Interviewer: What surface does this antibody Fv cover?

Designer: A patch rich in arginine and lysine on a Rap1a immunity protein domain-containing protein from an unclassified Sphingomonas. It spans a helix end, the following loop and part of another helix. The structures and binding effects here are computed estimates that experiments would have to confirm.

Interviewer: The target sequence is: MSVGTFLTRADALKAQGIGAMLSPEFAALRDEAKAATRQLRAEDEARRAAGKRPIACVPEGSSVGIMKMLDGLNALSPAEKKQPLKDGYARVLAKRYPCG

The starting design is: VH: QVQLVQSGAEVKKPGASVKVSCKASGYTFTKYAIHWVRQAPGQRLEWMGDIDPQYGLKGYNQKFKGRVTITRDTSASTAYMELSSLRSEDTAVYYCARYTPEGLHSWGQGTLVTVSS VL: DIVMTQSPLSLPVTPGEPASISCRSRQSLVSSDGYTRFAWYLQKPGQSPQLLIYKVSNRASGVPDRFSGSGSGTDFTLKISRVEAEDVGVYYCFQRVGYESTFGGGTKLEIK

Predicted starting complex, target first:
């Protein structure tokens, strides 16, 4: 799923209000976000093992709230929004939690 | 065959800036970091910084932090190093090199930057 | 910034004789992943540097087996079992423990 598609579906879901949290669409978007996060962690672990710079240096106990993540993804360029969701997450986290 | 080809020699005045390019070929550019290393005449090698091209992740030697900017253009398979507020002691040969799990394996030919009044 | 000290600074050697170059760091070069990203480079006169040894003891492709690296933690050694004329140049140790790197001060190997 691209960043752009994820954002369009997230916007449509937010328009439905609190009841949307029980919907199959909420579960699908949550699963996409979990998959993107898992893929990003795996990539960052592989990068560290190869001596590459990690994508982000998130302080222990810190996390990006869903609304701040959506804000970061919305701020990406049109070209970046065509990329896989994992890459959008990477760009947002790299900007918010730089390693140096 | 992996190649790193750097831009030509430059002569600059104190206070100016210089931007050196490093064009990579023979491998997937986004797979490996590009490091910048300089050497003043008769002096040791000095690490300046590096960039990971996929996400633009970069780091600098604190000695140069604030004066050095490392960037890349993935569509051109090219890394850049810009050094600002030049001083006479910045006269050096500037190298780019590709970082692999084996270390700095492939080196550019070097770019002489001369800073004189 | 991890300071590394090489010795000797200058090493005149008779051809056919062994040579040994030392590099000492102020702190351990073992990364949290257990690797020691320590390398030796040779810069021959008028040339770009070239990789000799990586991860302490592994010879880079095309490097003769008369070159060997050893050490651990803070103390590292490059040995040349029999020096040849083409070995002339400046030898540098290099570390990348974290995501900032440093070179040693260099050792100039020259023929007596």
């Amino acid at each position: 799923m691209s960043v752009g598609t994820f954002l369009t579906r997230a916007d449509a879901l937010k328009a439905q209000g609190i009841g949307a949290m029980l919907s199959p669409e909420f579960a699908a978007l949550r699963d996409e976000a979990k998959a993107a996060t898992r893929q990003l962690r795996a990539e960052d672990e592989a990068r560290r093992a190869a001596g590459k710079r990690p994508i982000a240096c998130v302080p222990e106990g810190s996390s990006v709230g869903i609304m701040k993540m959506l804000d970061g993804l919305n701020a990406l360029s049109p070209a970046e929004k065509k990329q896989p969701l994992k890459d959008g997450y990477a760009r947002v986290l790299a900007k918010r939690y730089p390693c140096g | 065959q992996v190649q790193l080809v750097q831009s030509g020699a430059e002569v600059k005045k104190p206070g100016a800036s210089v931007k050196v390019s490093c064009k990579a070929s023979g491998y997937t550019f986004t797979k490996y970091a590009i490091h910048w290393v300089r050497q003043a005449p008769g002096q040791r090698l000095e690490w300046m910084g590096d960039i990971d091209p996929q996400y633009g992740l970069k780091g600098y030697n604190q000695k140069f932090k604030g004066r050095v900017t490392i960037t890349r253009d993935t569509s051109a398979s090219t890394a850049y190093m810009e050094l600002s507020s030049l001083r006479s002691e910045d006269t050096a040969v500037y190298y780019c090199a590709r970082y692999t799990p084996e270390g700095l394996h492939s080196w550019g030919q070097g770019t002489l930057v001369t800073v004189s009044s | 910034d991890i300071v590394m000290t090489q010795s000797p600074l200058s090493l005149p050697v008779t051809p056919g004789e062994p040579a040994s170059i030392s590099c000492r760091s102020r702190q351990s070069l073992v990364s949290s992943d257990g690797y020691t990203r320590f390398a030796w480079y040779l810069q021959k006169p008028g040339q770009s540097p070239q990789l000799l040894i990586y991860k302490v003891s592994n010879r880079a492709s095309g490097v003769p087996d008369r070159f060997s690296g050893s050490g651990s933690g803070t103390d590292f050694t490059l040995k040349i079992s029999r020096v040849e004329a083409e070995d002339v140049g400046v030898y540098y140790c290099f570390q990348r423990v974290g995501y900032e790197s440093t070179f040693g001060g260099g050792t100039k190997l020259e023929i007596k």

How are residues named?

Designer: Numbering is sequential along each chain. Binder residues are marked heavy or light, and all others are the target's. Each design is compared with the parent, the best so far.

Interviewer: Heavy Tyr55 hydrogen-bonds to Glu43, Lys86 and Asp87 and rests against Ile55 and Ala90. Is heavy p.Tyr55Trp worse at binding than the parent?

Designer: No, it's predicted to be better, and becomes the parent. Tryptophan gives up those hydrogen bonds but lies across Ile55, Asp87, Ala90 and Arg91, while light Tyr35 gains contact with Ala49. The broader ring probably compensates by burying more surface.

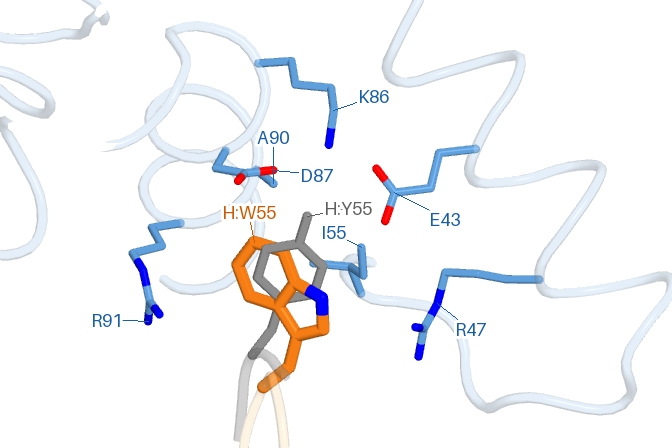
Heavy p.Tyr55Trp near target Ile55, Asp87, Ala90 and Arg91, with the old side chain gray, the new orange and target residues blue. Here and below, any dashes link polar atoms that lie close in one sampled model; some don't hold up in repeat predictions, and the text doesn't count them.

Interviewer: Heavy Leu57 leans on Arg53 and Ile55. Would you expect heavy p.Leu57Ile to help engagement?

Designer: No, predicted engagement seems unaffected, so the parent stays. Isoleucine keeps both contacts, plausibly because it is similarly sized and hydrophobic, although light Tyr35 leaves Ala49.

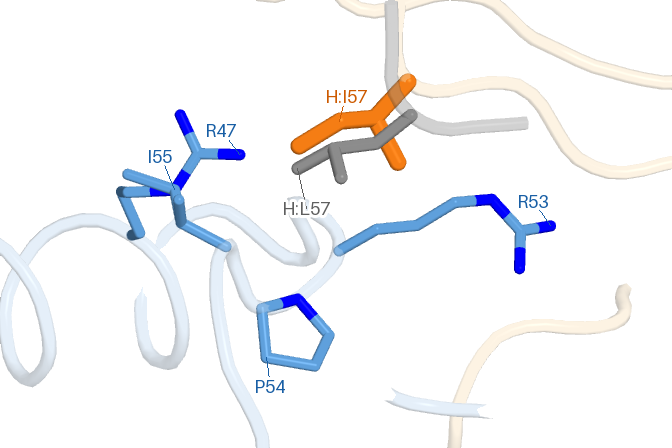
Heavy p.Leu57Ile beside target Arg53 and Ile55.

Interviewer: Heavy Lys31 has a backbone hydrogen bond to Lys52, heavy Tyr99 grazes Ala50 and Gly51, and light Tyr35 touches Ala49. Do heavy p.Lys31Thr, heavy p.Tyr99Gly and light p.Tyr35Asn tighten or loosen the modelled complex?

Designer: They loosen it in the model. Threonine keeps the backbone bond, but glycine only brushes Ala50 and asparagine has no stable contact. Light Arg37 loses Ala49 and Gly51, despite some gains on the heavy chain. Removing two aromatic rings may leave this surface less well covered.

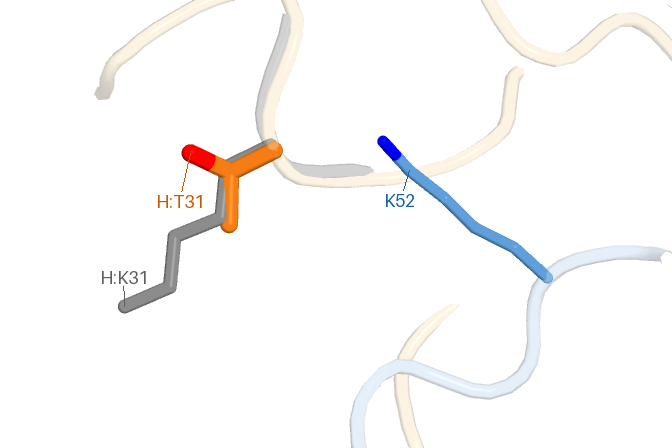
Heavy p.Lys31Thr near target Lys52, with the old binder laid onto the new pose.

Interviewer: Heavy Asp50 forms a salt bridge with Arg53. Light Arg96 sits near that same positive charge and hydrogen-bonds to the Gly51 backbone. Do heavy p.Asp50Tyr and light p.Arg96Ser help or hurt?

Designer: They hurt predicted binding badly, and no reliable pose emerges. Losing the bridge may outweigh any relief from repulsion, but the two effects aren't separated.

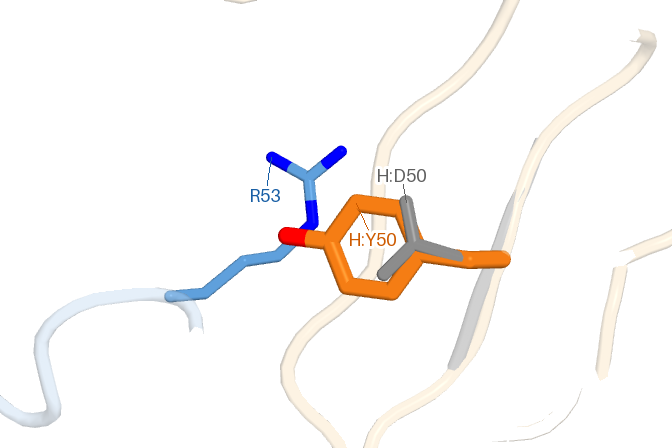
Heavy p.Asp50Tyr near target Arg53, laid onto the parent's pose.

Interviewer: Light Tyr35 rests on Ala49. Is light p.Tyr35Ile worse than the parent?

Designer: No, their predicted binding is comparable, and tyrosine stays. Isoleucine only skims Ala49, suggesting this contact contributes little.

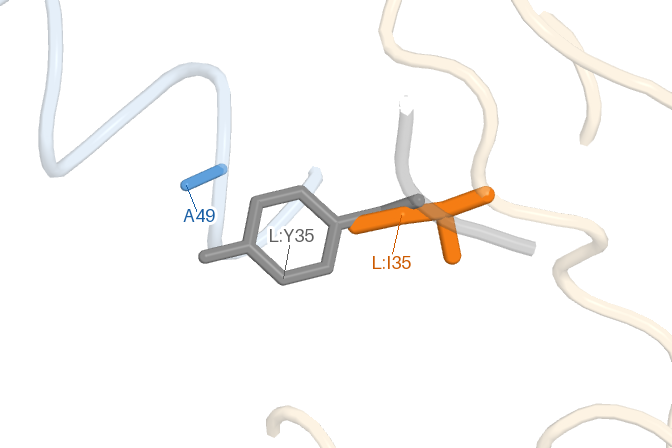
Light p.Tyr35Ile beside target Ala49.

Interviewer: Heavy Asp50 pairs with Arg53, heavy Gly59 just reaches it, and heavy Tyr99 grazes Ala50 and Gly51. Would you expect heavy p.Asp50Glu, p.Gly59Asp and p.Tyr99Met to help?

Designer: No, they're expected to hinder engagement severely, and the binder can't be placed with confidence. Extra negative charge near an arginine apparently isn't enough. The larger side chains might crowd Arg53, though any of the three substitutions could be responsible.

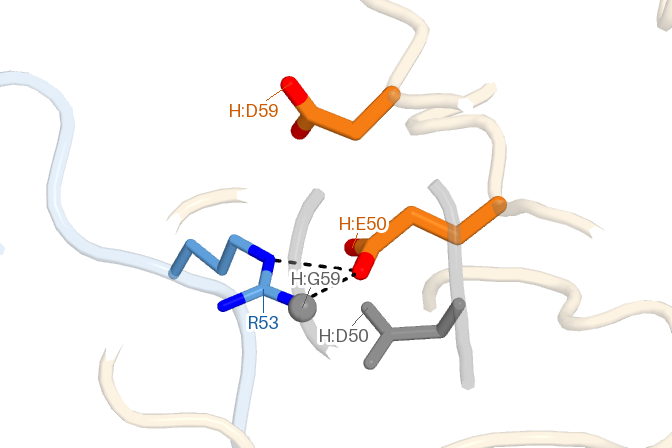
Heavy p.Asp50Glu and p.Gly59Asp around target Arg53.

Interviewer: Heavy Asp52 makes a salt bridge with Arg47. Does heavy p.Asp52Glu tighten or loosen the complex?

Designer: It greatly loosens the modelled complex, leaving the pose uncertain. Glutamate keeps the charge and adds just one methylene, so the site probably needs its carboxylate at a precise distance from the backbone.

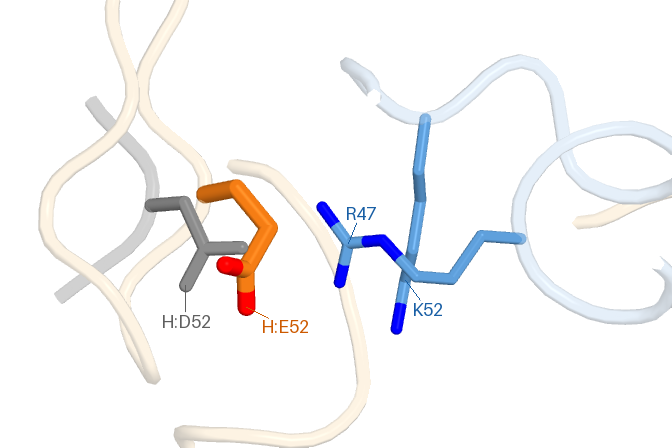
Heavy p.Asp52Glu near target Arg47 and Lys52.

Interviewer: Light Asp33 touches Arg48. Light Tyr99 lies along Lys52, Arg53 and Pro54, with a backbone hydrogen bond to Arg53. Do light p.Asp33Asn and p.Tyr99Phe help or hurt?

Designer: Neither, by prediction, so the parent stands. Asparagine hardly reaches Arg48, while phenylalanine preserves the tyrosine's contacts. The hydroxyl looks dispensable.

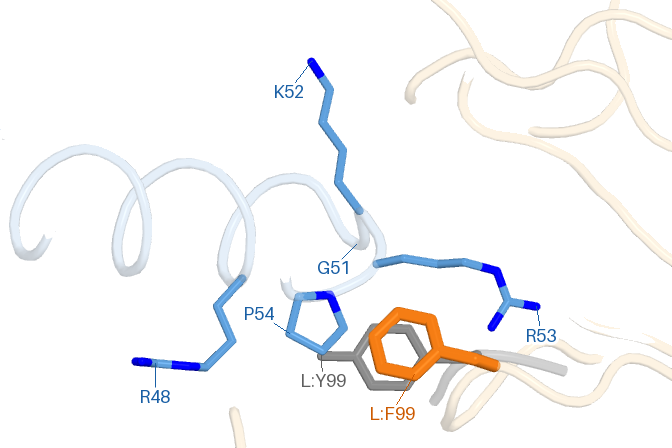
Light p.Tyr99Phe against target Lys52, Arg53 and Pro54.

Interviewer: Take those two light positions again, plus the partner of Arg47. Is a design with heavy p.Asp52Gly, light p.Asp33Gln and light p.Tyr99Glu worse?

Designer: Yes, it's predicted to be far worse, with no trustworthy pose. It removes both a salt bridge and a ring that covers the target loop, and either loss could matter.

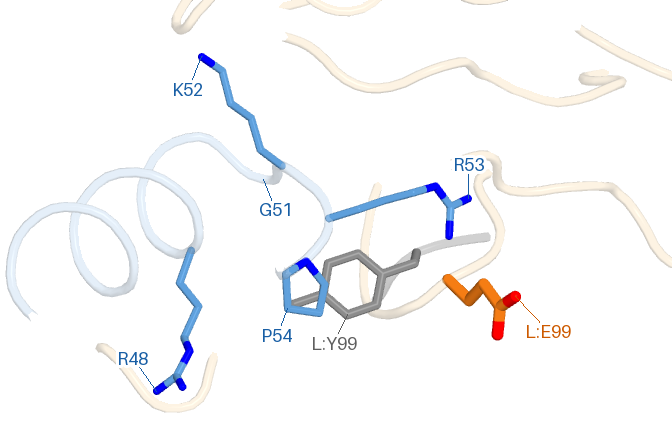
Light p.Tyr99Glu near target Lys52, Arg53 and Pro54, laid onto the parent's pose.

Interviewer: Heavy Leu57 contacts Arg53 and Ile55, light Asp33 meets Arg48, and light Arg96 bonds to the Gly51 backbone. Should heavy p.Leu57Ile, light p.Asp33Ser and light p.Arg96Phe help engagement?

Designer: No, they're predicted to hinder it greatly, and the pose is unresolved. Isoleucine alone is tolerated, so suspicion falls on the light chain. Both designs replacing light Arg96 fare badly, hinting that it is useful despite its charge, though neither isolates it.

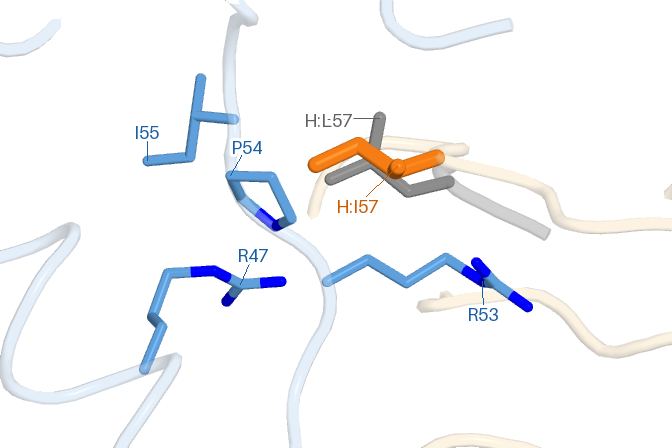
Heavy p.Leu57Ile near target Arg53, Pro54 and Ile55.

Interviewer: Light Arg37 hydrogen-bonds to the backbones of Arg48 and Ala49 and touches Gly51, while light Tyr99 covers Lys52 through Pro54. Do light p.Arg37Lys and p.Tyr99Phe tighten or loosen things?

Designer: They loosen the computed complex. Lysine keeps only the Arg48 bond, phenylalanine loses Lys52, and light Tyr35 leaves Ala49. Since phenylalanine is tolerated in another design, the likelier cause is lysine, which can't spread hydrogen bonds as widely as arginine.

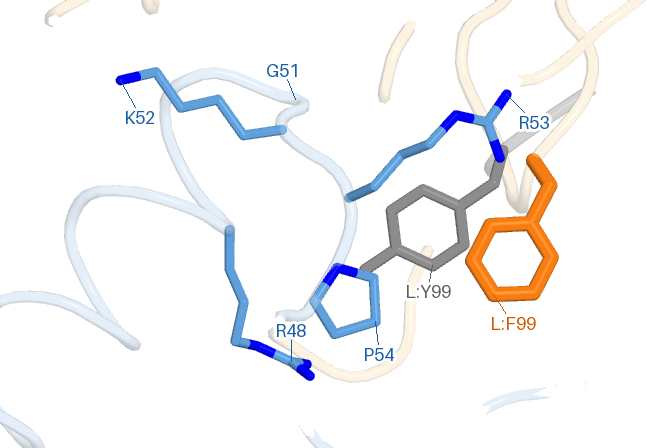
Light p.Tyr99Phe beside target Arg53 and Pro54.

Interviewer: Back to the leucine against Arg53 and Ile55. Does heavy p.Leu57Tyr help or hurt?

Designer: It hurts predicted binding severely. There's no dependable pose to inspect, but a space that accepts leucine or isoleucine may be too small for a rigid ring.

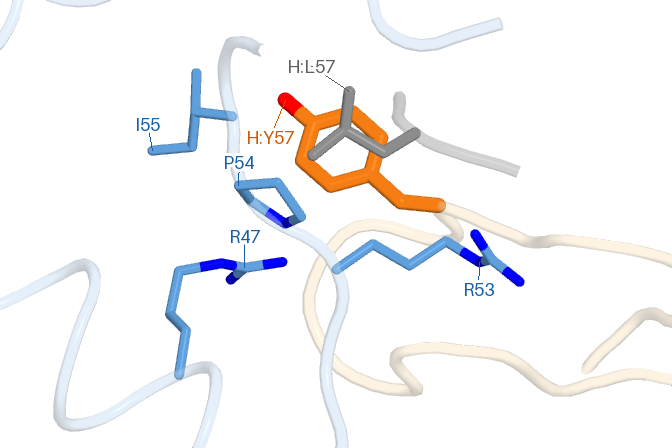
Heavy p.Leu57Tyr near target Arg53 and Ile55.

Interviewer: Beside that leucine, heavy Lys58 brushes Arg53, while heavy Gly103 has no lasting target contact. Is the design with heavy p.Leu57Ile, p.Lys58Arg and p.Gly103Ser worse?

Designer: No, it's predicted to be better, and all three carry forward. Their own contacts are unchanged, but the pose shifts. Heavy Thr30 gains a backbone bond to Lys52, heavy Tyr32 meets Ala50, and heavy Ala33 bonds to Ala50 backbone to backbone. Light Arg37 loses its two backbone bonds, and light Tyr35 loses Ala49. The benefit may come from this reseating, with no single substitution clearly responsible.

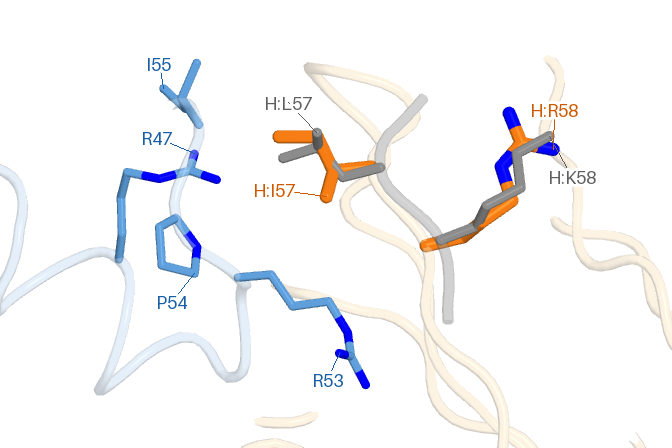
Heavy p.Leu57Ile and p.Lys58Arg near target Arg53 and Ile55.

Interviewer: Heavy Ala33 now bonds to Ala50 and nestles against Gly51 and Lys52. Heavy Trp55 covers Ile55, Asp87, Ala90 and Arg91, and heavy Arg58 skims Arg53. Would you expect heavy p.Ala33Leu, p.Trp55Tyr and p.Arg58Thr to help?

Designer: No, modelled engagement seems unaffected, so none is kept. Leucine touches only Lys52, tyrosine bonds to Glu43 and meets Arg47 and Ile55, and threonine still skims Arg53. Light chain bonds gained to Ala49 and Gly51 may offset the heavy chain's losses.

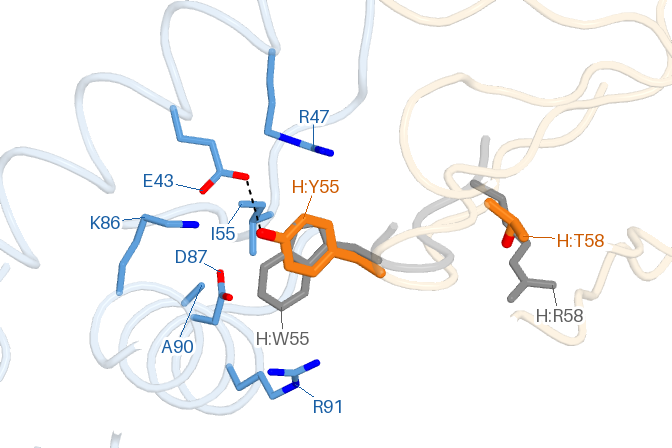
Heavy p.Trp55Tyr and p.Arg58Thr with target Glu43, Arg47 and Ile55.

Interviewer: In this parent, heavy Asp52 bridges both Arg47 and Lys52. Does heavy p.Asp52Gln tighten or loosen the complex?

Designer: It loosens the modelled complex sharply, and no convincing pose remains. Glutamine is longer and neutral, so it probably spoils both spacing and charge pairing.

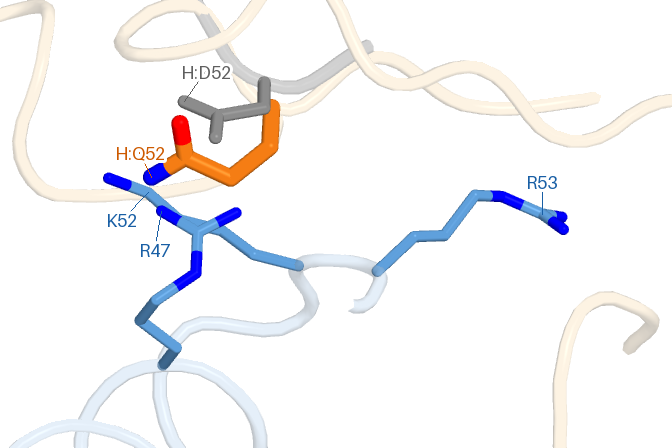
Heavy p.Asp52Gln near target Arg47 and Lys52, laid onto the parent's pose.

Interviewer: Heavy p.Asp52Val replaces the same bridging residue, and heavy p.Arg58Thr alters the glancing contact with Arg53. Do they help or hurt?

Designer: They hurt greatly in the prediction, again leaving the placement unreliable. Valine is compact but can't form salt bridges. Every replacement tried for heavy Asp52 fits a need for both short reach and negative charge.

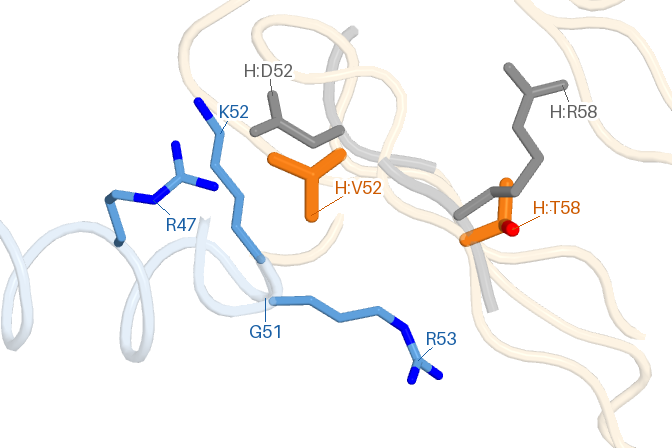
Heavy p.Asp52Val and p.Arg58Thr near target Arg47, Lys52 and Arg53, laid onto the parent's pose.

Interviewer: Heavy Tyr99 presses on Ala50 and Gly51, and light Val97 makes a backbone hydrogen bond to Arg48. Is heavy p.Tyr99Met with light p.Val97Leu worse?

Designer: Yes, predicted binding is worse. Methionine keeps only Gly51, and leucine has no persistent contact. Heavy Pro101 gains Ala50, but heavy Ala33 loses its hold on Ala50 through Lys52. Either substitution might disturb how that stretch sits between the chains.

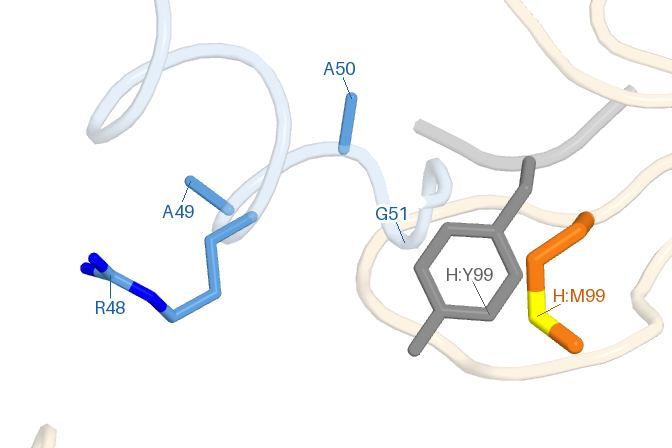
Heavy p.Tyr99Met beside target Ala50 and Gly51.

Interviewer: Heavy Trp55 still covers Ile55, Asp87, Ala90 and Arg91, and heavy Pro101 scarcely reaches Ala49. Would you expect heavy p.Trp55Tyr and p.Pro101Gln to help?

Designer: Yes, they're predicted to help, and both are kept. Tyrosine retains those contacts, adds Arg47 and hydrogen-bonds to Asp87. Glutamine bonds to Ala49 backbone to backbone, heavy Gln54 gains a backbone bond to Arg91, and heavy Ile57 reaches Ala94. Replacing proline frees the backbone and supplies an amide hydrogen, which may allow a fit that suits tyrosine, but the credit belongs to the pair.

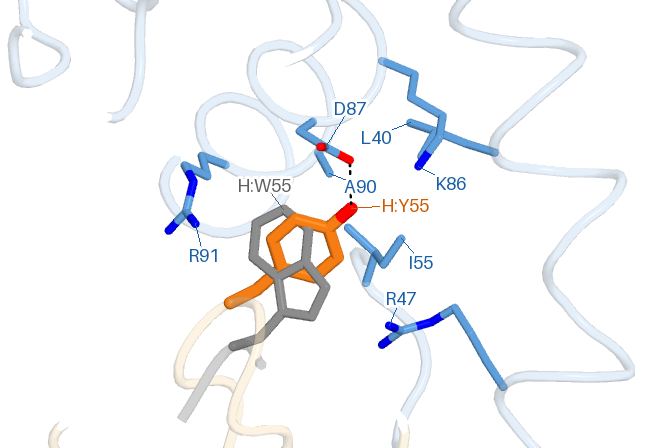
Heavy p.Trp55Tyr among target Arg47, Ile55, Asp87, Ala90 and Arg91.

Interviewer: Which design is best overall?

Designer: That one, which is predicted to bind far better than the start. It carries heavy p.Leu57Ile, p.Lys58Arg, p.Pro101Gln and p.Gly103Ser, with heavy Tyr55 restored and the light chain unchanged.

Its sequence is: VH: QVQLVQSGAEVKKPGASVKVSCKASGYTFTKYAIHWVRQAPGQRLEWMGDIDPQYGIRGYNQKFKGRVTITRDTSASTAYMELSSLRSEDTAVYYCARYTQESLHSWGQGTLVTVSS VL: DIVMTQSPLSLPVTPGEPASISCRSRQSLVSSDGYTRFAWYLQKPGQSPQLLIYKVSNRASGVPDRFSGSGSGTDFTLKISRVEAEDVGVYYCFQRVGYESTFGGGTKLEIK

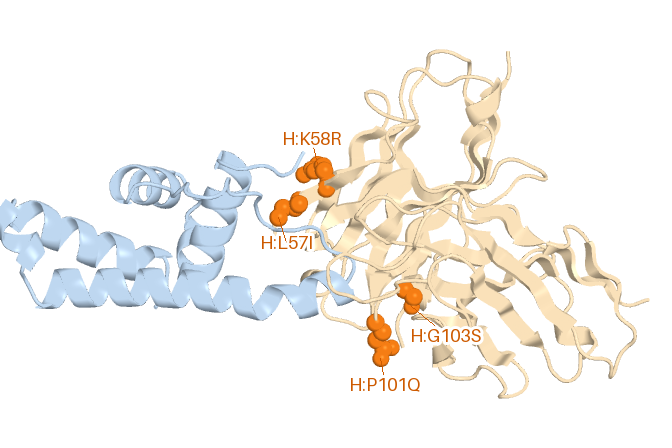
The whole final complex, with the target pale blue, the binder pale orange and side chains that differ from the start as orange spheres.

Interviewer: What does this target want from a binder?

Designer: The predictions favor short acidic side chains facing its positive charges, most clearly heavy Asp52 against Arg47 and Lys52, and probably heavy Asp50 against Arg53. They favor an aromatic ring at heavy position 55, with tyrosine or tryptophan depending on context, and leucine or isoleucine at heavy position 57. Rings also appear useful at heavy position 99, over Ala49 through Gly51, and light position 99, over Arg53 and Pro54.

Much of the remaining modelled grip comes from backbone hydrogen bonds to the stretch from Arg48 to Arg53, including those of heavy Thr30, Lys31, Ala33, Gln101 and Glu102 and light Val97, Gly98 and Tyr99. The predictions argue against lengthening or neutralizing the two aspartates and against a bulky ring at heavy position 57. More tentatively, they discourage removing either position 99 ring or replacing light Arg37 or light Arg96 merely because they lie near positive charges.